# Edits to a minibinder against an Actinomycetospora anti-sigma factor antagonist

The target was an anti-sigma factor antagonist from Actinomycetospora.

Target sequence: MHDGADRPAPDPGTVEVALRDASDGVAVVAVVGDVDAAATSAVRAGVDEAAAGARAVVLDLEEVALLASAGMTLLLEVTEDLRGRGVPLLLVAQARTVRRPLRITGLDRVLTLHDDVASARAAIDG

Starting binder sequence: SPEARRLRREQRGIARRLRRLIRRRSRSPAYRRARRAVVHDHFDLFLEASAFVEAEEAAGRGGSPETLEIRRGRDLLIELFVRLIEATQ

The predicted pose of the binder on its target:
């Protein structure tokens, strides 16, 4: 049953968004599956929830199977939104399925990518 | 090819939209919607153009004038995209 939106929300499909760790005020959120138009609402909600009360959010994209244009648009937007709220968003993206689309589109020139969660955590404290 | 001509036309359209937004920056909701739209379309077109180039390279046509033009269009769009984001962060 739908709740009365002007248009139906995208089906989140196969994406999973999971808080993996929240120690030291740093929320580590993992995204698993396809980040396409259907997934954007779920990923945004997970990031927004994690950002509440956190000093930083690490978004771990290593288990993303597909990063579509809507997903890349989302990544730029949530990074900008959290920056405006004073909560840095750090992206973990070394897997080819994520790194390649970011590199070829030039998005990697405006977002800072980290190789792993440890590197992202170090950047928060450095 | 008809696909190459279409991609080139779309690249030129995206470039015009990016240049306009770089030149006429605003905090209005309409500007933000236009920026979101062109950023999304840039990513969509870029991935499509890249798939075209990869297919042409695999077919031995990577050095053709049409393929080279698509690659140059990609380079231009990356530079305009980066300029837009940096100007509006």
């Amino acid at each position: 049953m739908h709740d009365g939106a002007d248009r139906p929300a995208p089906d989140p499909g196969t994406v999973e968004v999971a808080l993996r760790d929240a120690s030291d005020g740093v929320a580590v959120v993992a995204v698993v599956g396809d980040v396409d138009a259907a997934a954007t609402s779920a990923v945004r909600a997970g990031v927004d929830e994690a950002a509440a009360g956190a000093r930083a959010v690490v978004l771990d994209l290593e288990e993303v199977a597909l990063l579509a244009s809507a997903g890349m648009t989302l990544l730029l937007e949530v990074t900008e939104d959290l920056r405006g709220r004073g909560v840095p968003l750090l992206l973990v993206a070394q897997a080819r399925t994520v790194r390649r689309p970011l590199r070829i589109t030039g998005l990697d020139r405006v977002l800072t990518l980290h190789d792993d969660v440890a590197s992202a955590r170090a950047a928060i404290d450095g | 090819s008809p696909e190459a001509r279409r991609l080139r036309r779309e690249q030129r359209g995206i470039a015009r939209r990016l240049r306009r937004l770089i030149r006429r920056r605003s905090r209005s909701p309409a500007y933000r919607r236009a920026r979101r739209a062109v950023v999304h379309d840039h990513f969509d077109l870029f991935l499509e153009a890249s798939a075209f180039v990869e297919a042409e390279e695999a077919a031995g046509r990577g050095g053709s004038p049409e393929t080279l033009e698509i690659r140059r269009g990609r380079d231009l769009l990356i530079e305009l995209f980066v300029r837009l984001i940096e100007a509006t962060q």

All structures and binding outcomes described here were predicted by computation, and none was measured.

## Phe81 to Leu

Changing Phe81 to Leu, in the binder's third helix, was predicted to be very harmful. The aromatic ring had rested against target Gly106, Leu107 and Val110, whereas leucine only grazed Leu107. Binder His42 also lost its hydrogen bond to the backbone of target Thr105. Reduced coverage of this nonpolar patch may have contributed, although the contacts alone did not establish the cause.

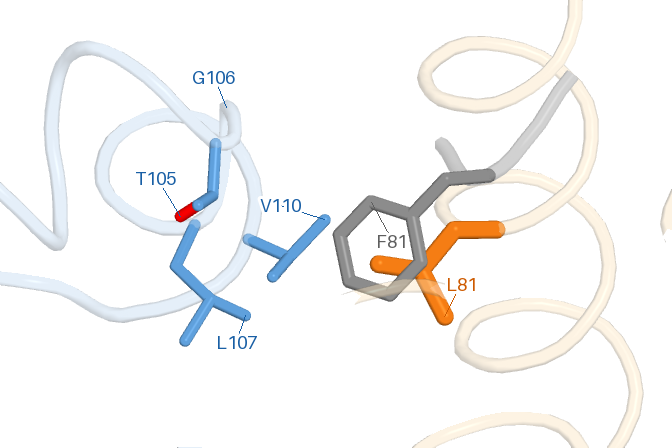
Phe81 to Leu, with the old side chain in gray, the new one in orange, and target Thr105, Gly106, Leu107 and Val110 in blue. Dashes in these pictures mark polar contacts in a single prediction; only those that persist from model to model count as bonds in the text.

## Arg74 to Leu and Asp75 to Glu

Predicted binding was stronger with Arg74 to Leu and Asp75 to Glu, and this variant became the incumbent. Neither third-helix position held a steady target contact before or after, although nearby binder Ile78 gained one with target Gly106. The benefit may have been indirect, since glutamate favors helices more than aspartate does, but neither edit was tested alone.

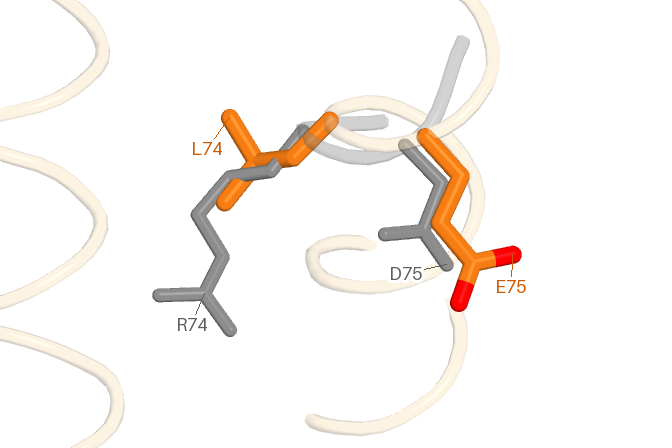
Arg74 to Leu and Asp75 to Glu, with no target residue near enough to be drawn.

## Glu79 to Gln and Val82 to Ile

Glu79 to Gln with Val82 to Ile was predicted to be harmless, but offered no gain and was not kept. Neutral glutamine gave up a salt bridge to target Arg109, while isoleucine preserved valine's packing against Arg109 and Val110. Either the bridge mattered little or other changes offset its loss, such as new contacts from binder Leu47 to target Pro101 and Thr105.

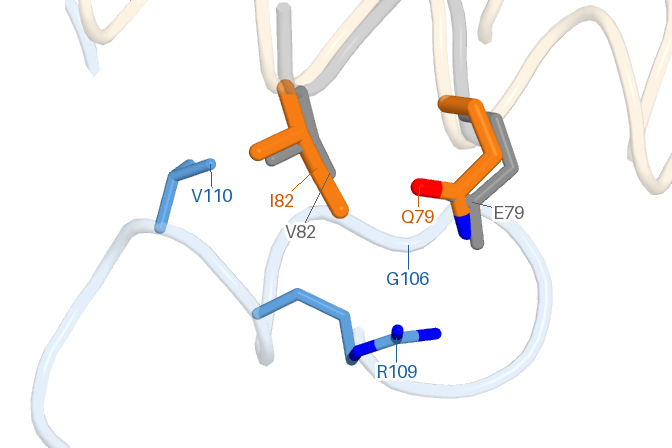
Glu79 to Gln and Val82 to Ile beside target Gly106, Arg109 and Val110.

## Val39 to Lys

Val39 to Lys, in the second helix, was expected to reduce affinity sharply. Valine had lightly touched target Thr73 and Leu76. Lysine packed against Leu76, but binder Ile78 lost contact with target Gly106 and Arg109, and binder Phe81 with Val110. A long, charged side chain probably suited this nonpolar spot poorly and disturbed the neighboring helix.

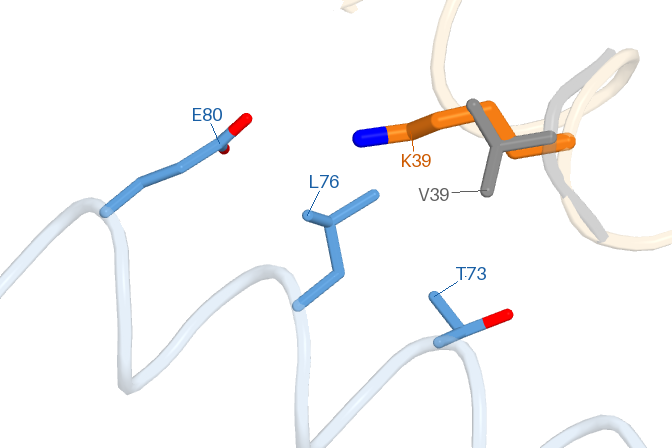
Val39 to Lys near target Thr73, Leu76 and Glu80.

## Val82 to Ser and Ile85 to Leu

The third-helix pair Val82 to Ser and Ile85 to Leu was computed to be unfavorable. Leucine retained isoleucine's contacts with target Leu76 and Val110, but the small, polar serine lost valine's with Arg109 and Val110. Binder His42 and Ile78 lost contacts too. Thinner packing was a plausible cause, though the two edits could not be separated.

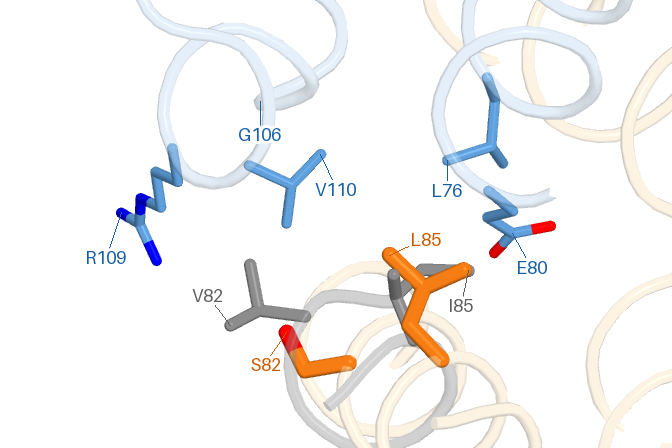
Val82 to Ser and Ile85 to Leu with target Leu76, Glu80, Gly106, Arg109 and Val110.

## Arg35 to Lys

Arg35 to Lys left predicted binding about the same, and the incumbent stood. Both side chains reached from the second helix to form a salt bridge with target Glu80, suggesting that either positive group would serve.

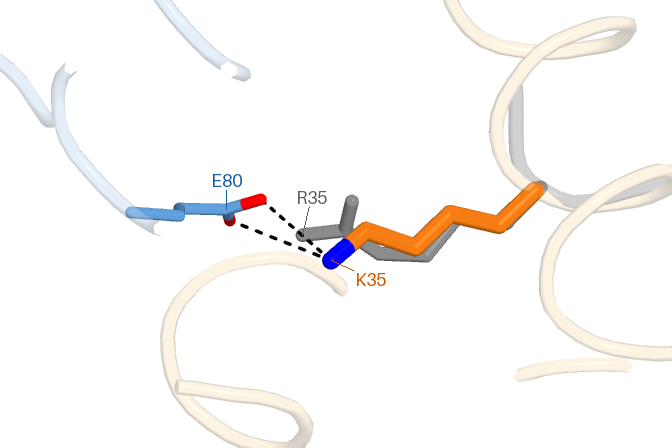
Arg35 to Lys opposite target Glu80.

## Ile78 to Arg

Ile78 to Arg was computed to be neutral and was not adopted. Isoleucine had lain against target Gly106 and Arg109. Arginine lay against Thr105 and Gly106 and hydrogen-bonded to the backbone of Ile104, apparently an even exchange.

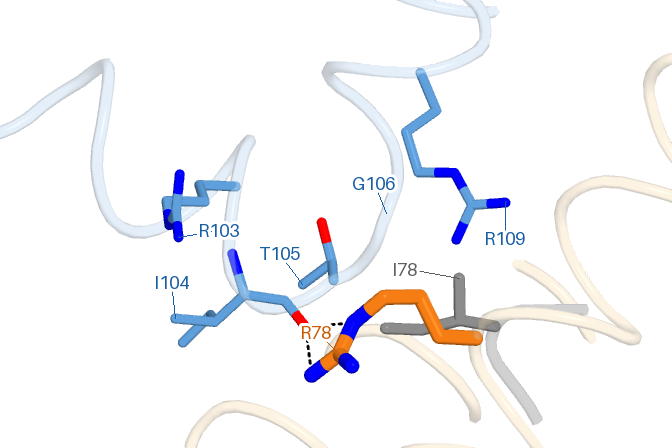
Ile78 to Arg alongside target Arg103, Ile104, Thr105, Gly106 and Arg109.

## Phe46 to Asn

Phe46 to Asn, in the second helix, was predicted to boost binding and joined Leu74 and Glu75 in the incumbent. The ring's packing against target Ile104 and Thr105 gave way to a hydrogen bond with the Ile104 backbone. Binder His42, Leu47 and Ser50 gained packing against target Thr105, Pro101 and Ile104, respectively. Backbone carbonyls near a helix end often lack partners, so the smaller amide may have satisfied one while letting its neighbors settle closer.

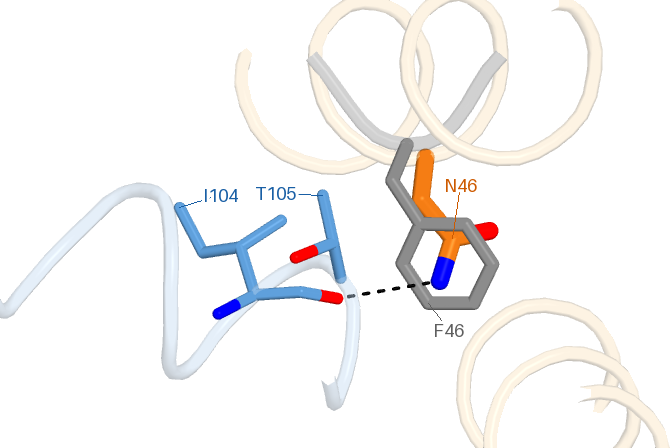
Phe46 to Asn next to target Ile104 and Thr105.

## Leu47 to Val and Ile85 to Thr

Together, Leu47 to Val and Ile85 to Thr were predicted to be harmless, leaving the incumbent in place. Leucine had touched target Met72, Pro101, Ile104 and Thr105, of which valine reached only Ile104. Threonine, branched like isoleucine, still met Leu76 and Val110. A new hydrogen bond from binder Ser50 to target Arg100 may have offset some of the lost packing.

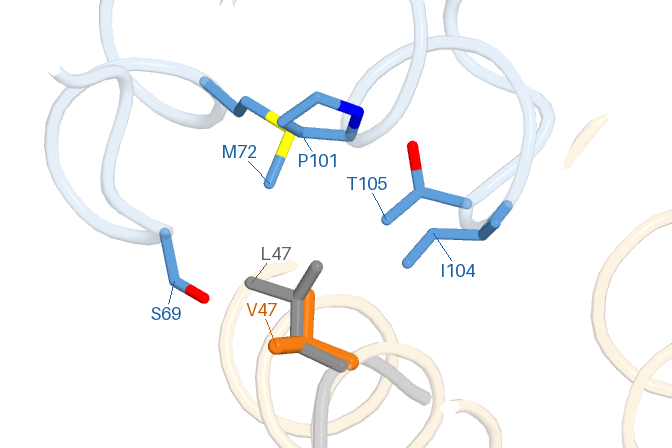
Leu47 to Val among target Ser69, Met72, Pro101, Ile104 and Thr105.

## Ser50 to Tyr

Expected affinity hardly moved with Ser50 to Tyr, which was not kept. Both residues contacted target Ile104, and the much larger ring found no additional partner.

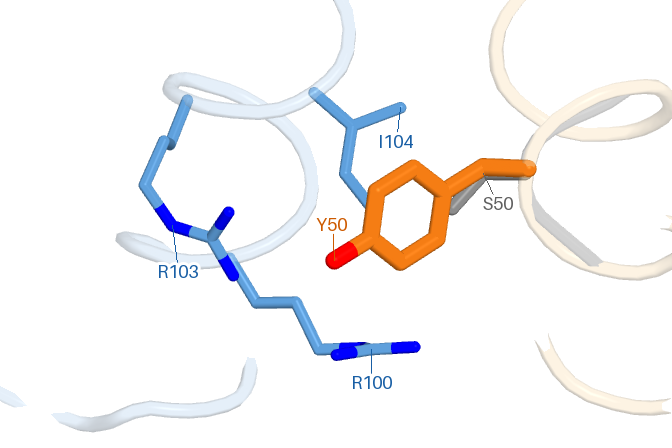
Ser50 to Tyr near target Arg100, Arg103 and Ile104.

## His40 to Phe

The variant carrying His40 to Phe was computed to be on a par with the incumbent and was set aside. Phenylalanine kept histidine's contact with target Ser69 and added Ala70, seemingly too small a gain to matter.

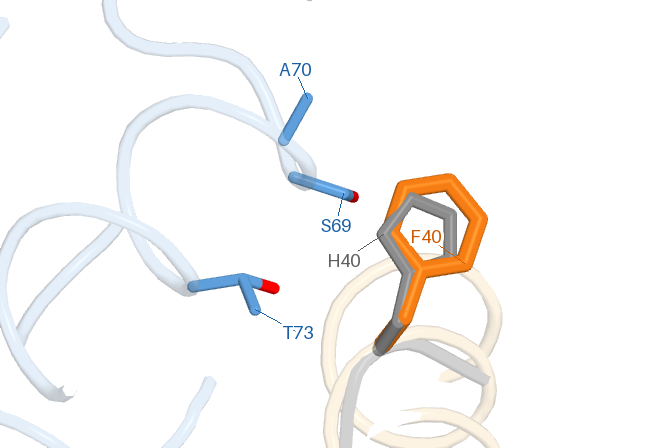
His40 to Phe beside target Ser69, Ala70 and Thr73.

## Phe81 to Val

Phe81 to Val was predicted to be harmless, though it was not carried forward. Valine gave up the ring's packing against target Gly106, Leu107 and Val110 and merely brushed Thr105. The contacts did not explain why this was tolerated when leucine had fared so badly. The incumbent had acquired three edits since then, which may have lessened its dependence on the ring.

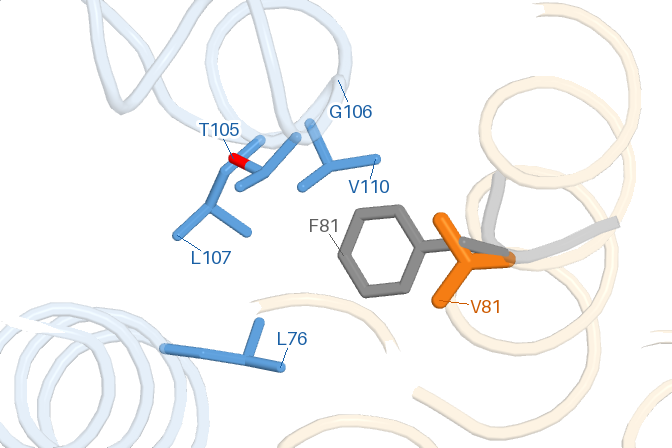
Phe81 to Val with target Leu76, Thr105, Gly106, Leu107 and Val110.

## Ile78 to Arg with Asn46 present

Repeated on the incumbent containing Asn46, Ile78 to Arg again left predicted binding essentially unchanged and was not retained. Arginine kept isoleucine's contacts with target Thr105 and Gly106, and traded Arg109 for packing and a backbone hydrogen bond at Ile104. An extra hydrogen bond thus brought no automatic benefit.

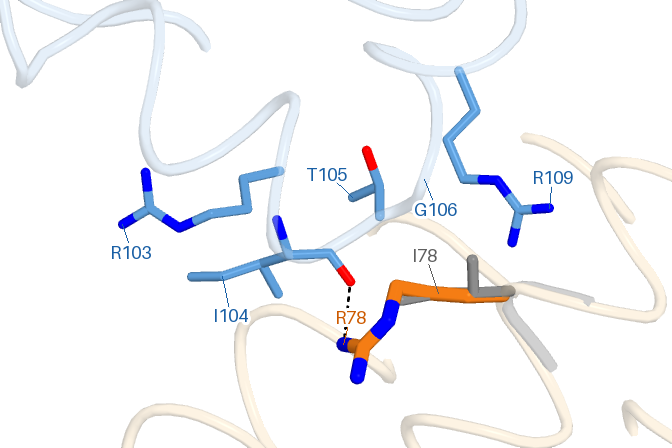
Ile78 to Arg near target Arg103, Ile104, Thr105, Gly106 and Arg109.

## Asn46 to Gln

Asn46 to Gln was computed to be neutral, so asparagine stayed. The longer amide preserved the hydrogen bond to the target Ile104 backbone and added packing against Ile104 and Thr105, while binder His42 and Leu47 each lost a contact there. This was consistent with the amide mattering more than its exact reach.

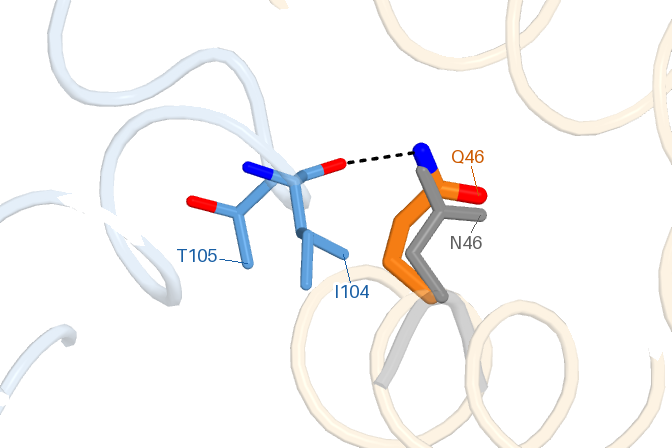
Asn46 to Gln beside target Ile104 and Thr105.

## Phe81 to Trp and Ile85 to Phe

Predicted binding was weaker with Phe81 to Trp and Ile85 to Phe. Both positions kept their partners, with tryptophan adding target Leu76 and a hydrogen bond to the Thr105 backbone, and phenylalanine adding Glu80. These gains did not account for the outcome. Crowding by two enlarged side chains one helical turn apart was possible, but neither edit could be blamed individually.

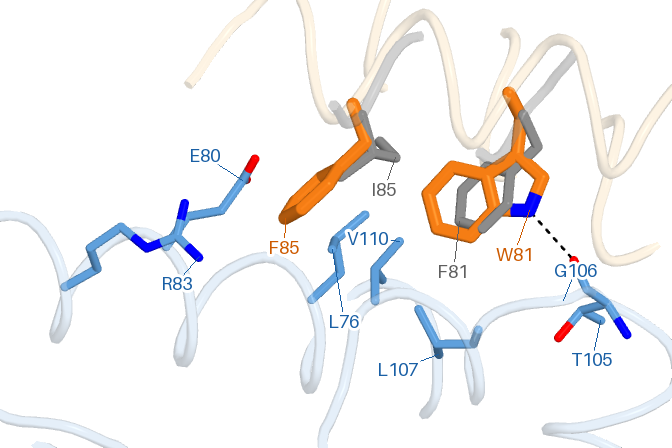
Phe81 to Trp and Ile85 to Phe with target residues including Leu76, Glu80, Thr105, Leu107 and Val110.

## Asp44 to Ser and Ile78 to Val

Asp44 to Ser with Ile78 to Val was expected to leave affinity about the same, and the incumbent remained. Serine lost aspartate's hydrogen bonds to target Ser69, while valine maintained the contacts with Thr105, Gly106 and Arg109. A salt bridge gained between binder Glu79 and target Arg109 may have compensated.

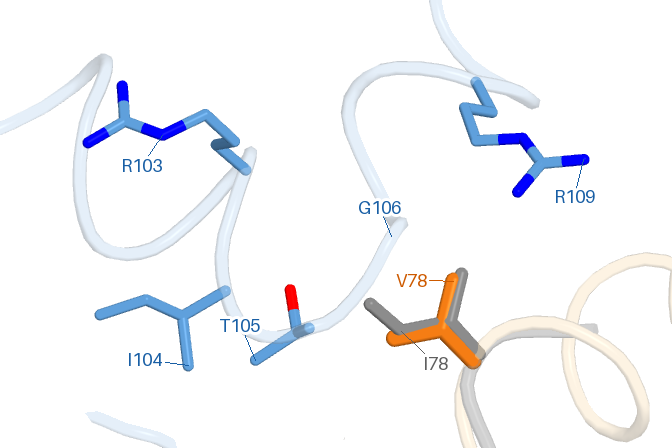
Ile78 to Val alongside target Arg103, Ile104, Thr105, Gly106 and Arg109.

## The final design and what the target favored

The best design combined Phe46 to Asn, Arg74 to Leu and Asp75 to Glu. Its predicted binding was far stronger than that of the starting binder, and its interface was modelled with confidence.

Final binder sequence: SPEARRLRREQRGIARRLRRLIRRRSRSPAYRRARRAVVHDHFDLNLEASAFVEAEEAAGRGGSPETLEIRRGLELLIELFVRLIEATQ

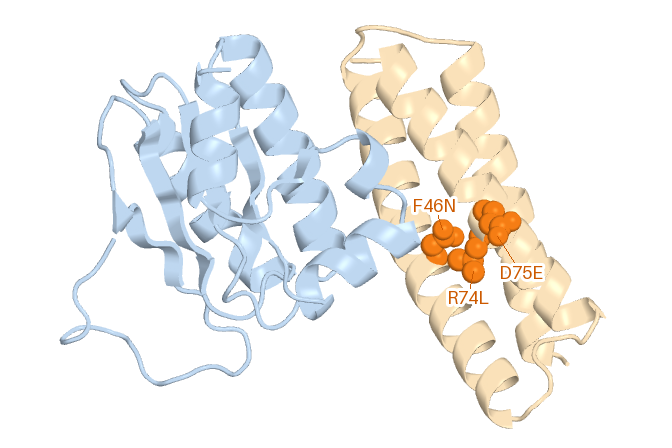
The final complex, with the target in pale blue, the binder in pale orange and the side chains that differ from the start as orange spheres.

The predictions favored a largely nonpolar face spread over two binder helices. On the second helix, Phe43, which was never edited, and Leu47 together covered target Met72, Thr73, Pro101, Ile104, Thr105 and Leu107. On the third, Ile78, Phe81, Val82 and Ile85 covered target Leu76 and the patch around Gly106 and Val110. Position 46 did better with an amide able to hydrogen-bond to the target Ile104 backbone than with phenylalanine, and Leu74 with Glu75 was favored as a pair despite making no steady target contact.

Around this face, binder Arg35, Arg36 and Glu54 paired with the opposite charges of target Glu80, Glu77 and Arg100, while binder His42 and Asp44 hydrogen-bonded to Thr105 and Ser69. Lysine served equally well at position 35, and positions 40, 50 and 78 also tolerated substitution.

The predictions argued against lysine at binder position 39, Ser82 combined with Leu85, and the bulky pair Trp81 and Phe85. Phenylalanine was the safest choice at position 81, where leucine was computed to be very unfavorable in the starting design even though valine was tolerated in a later one.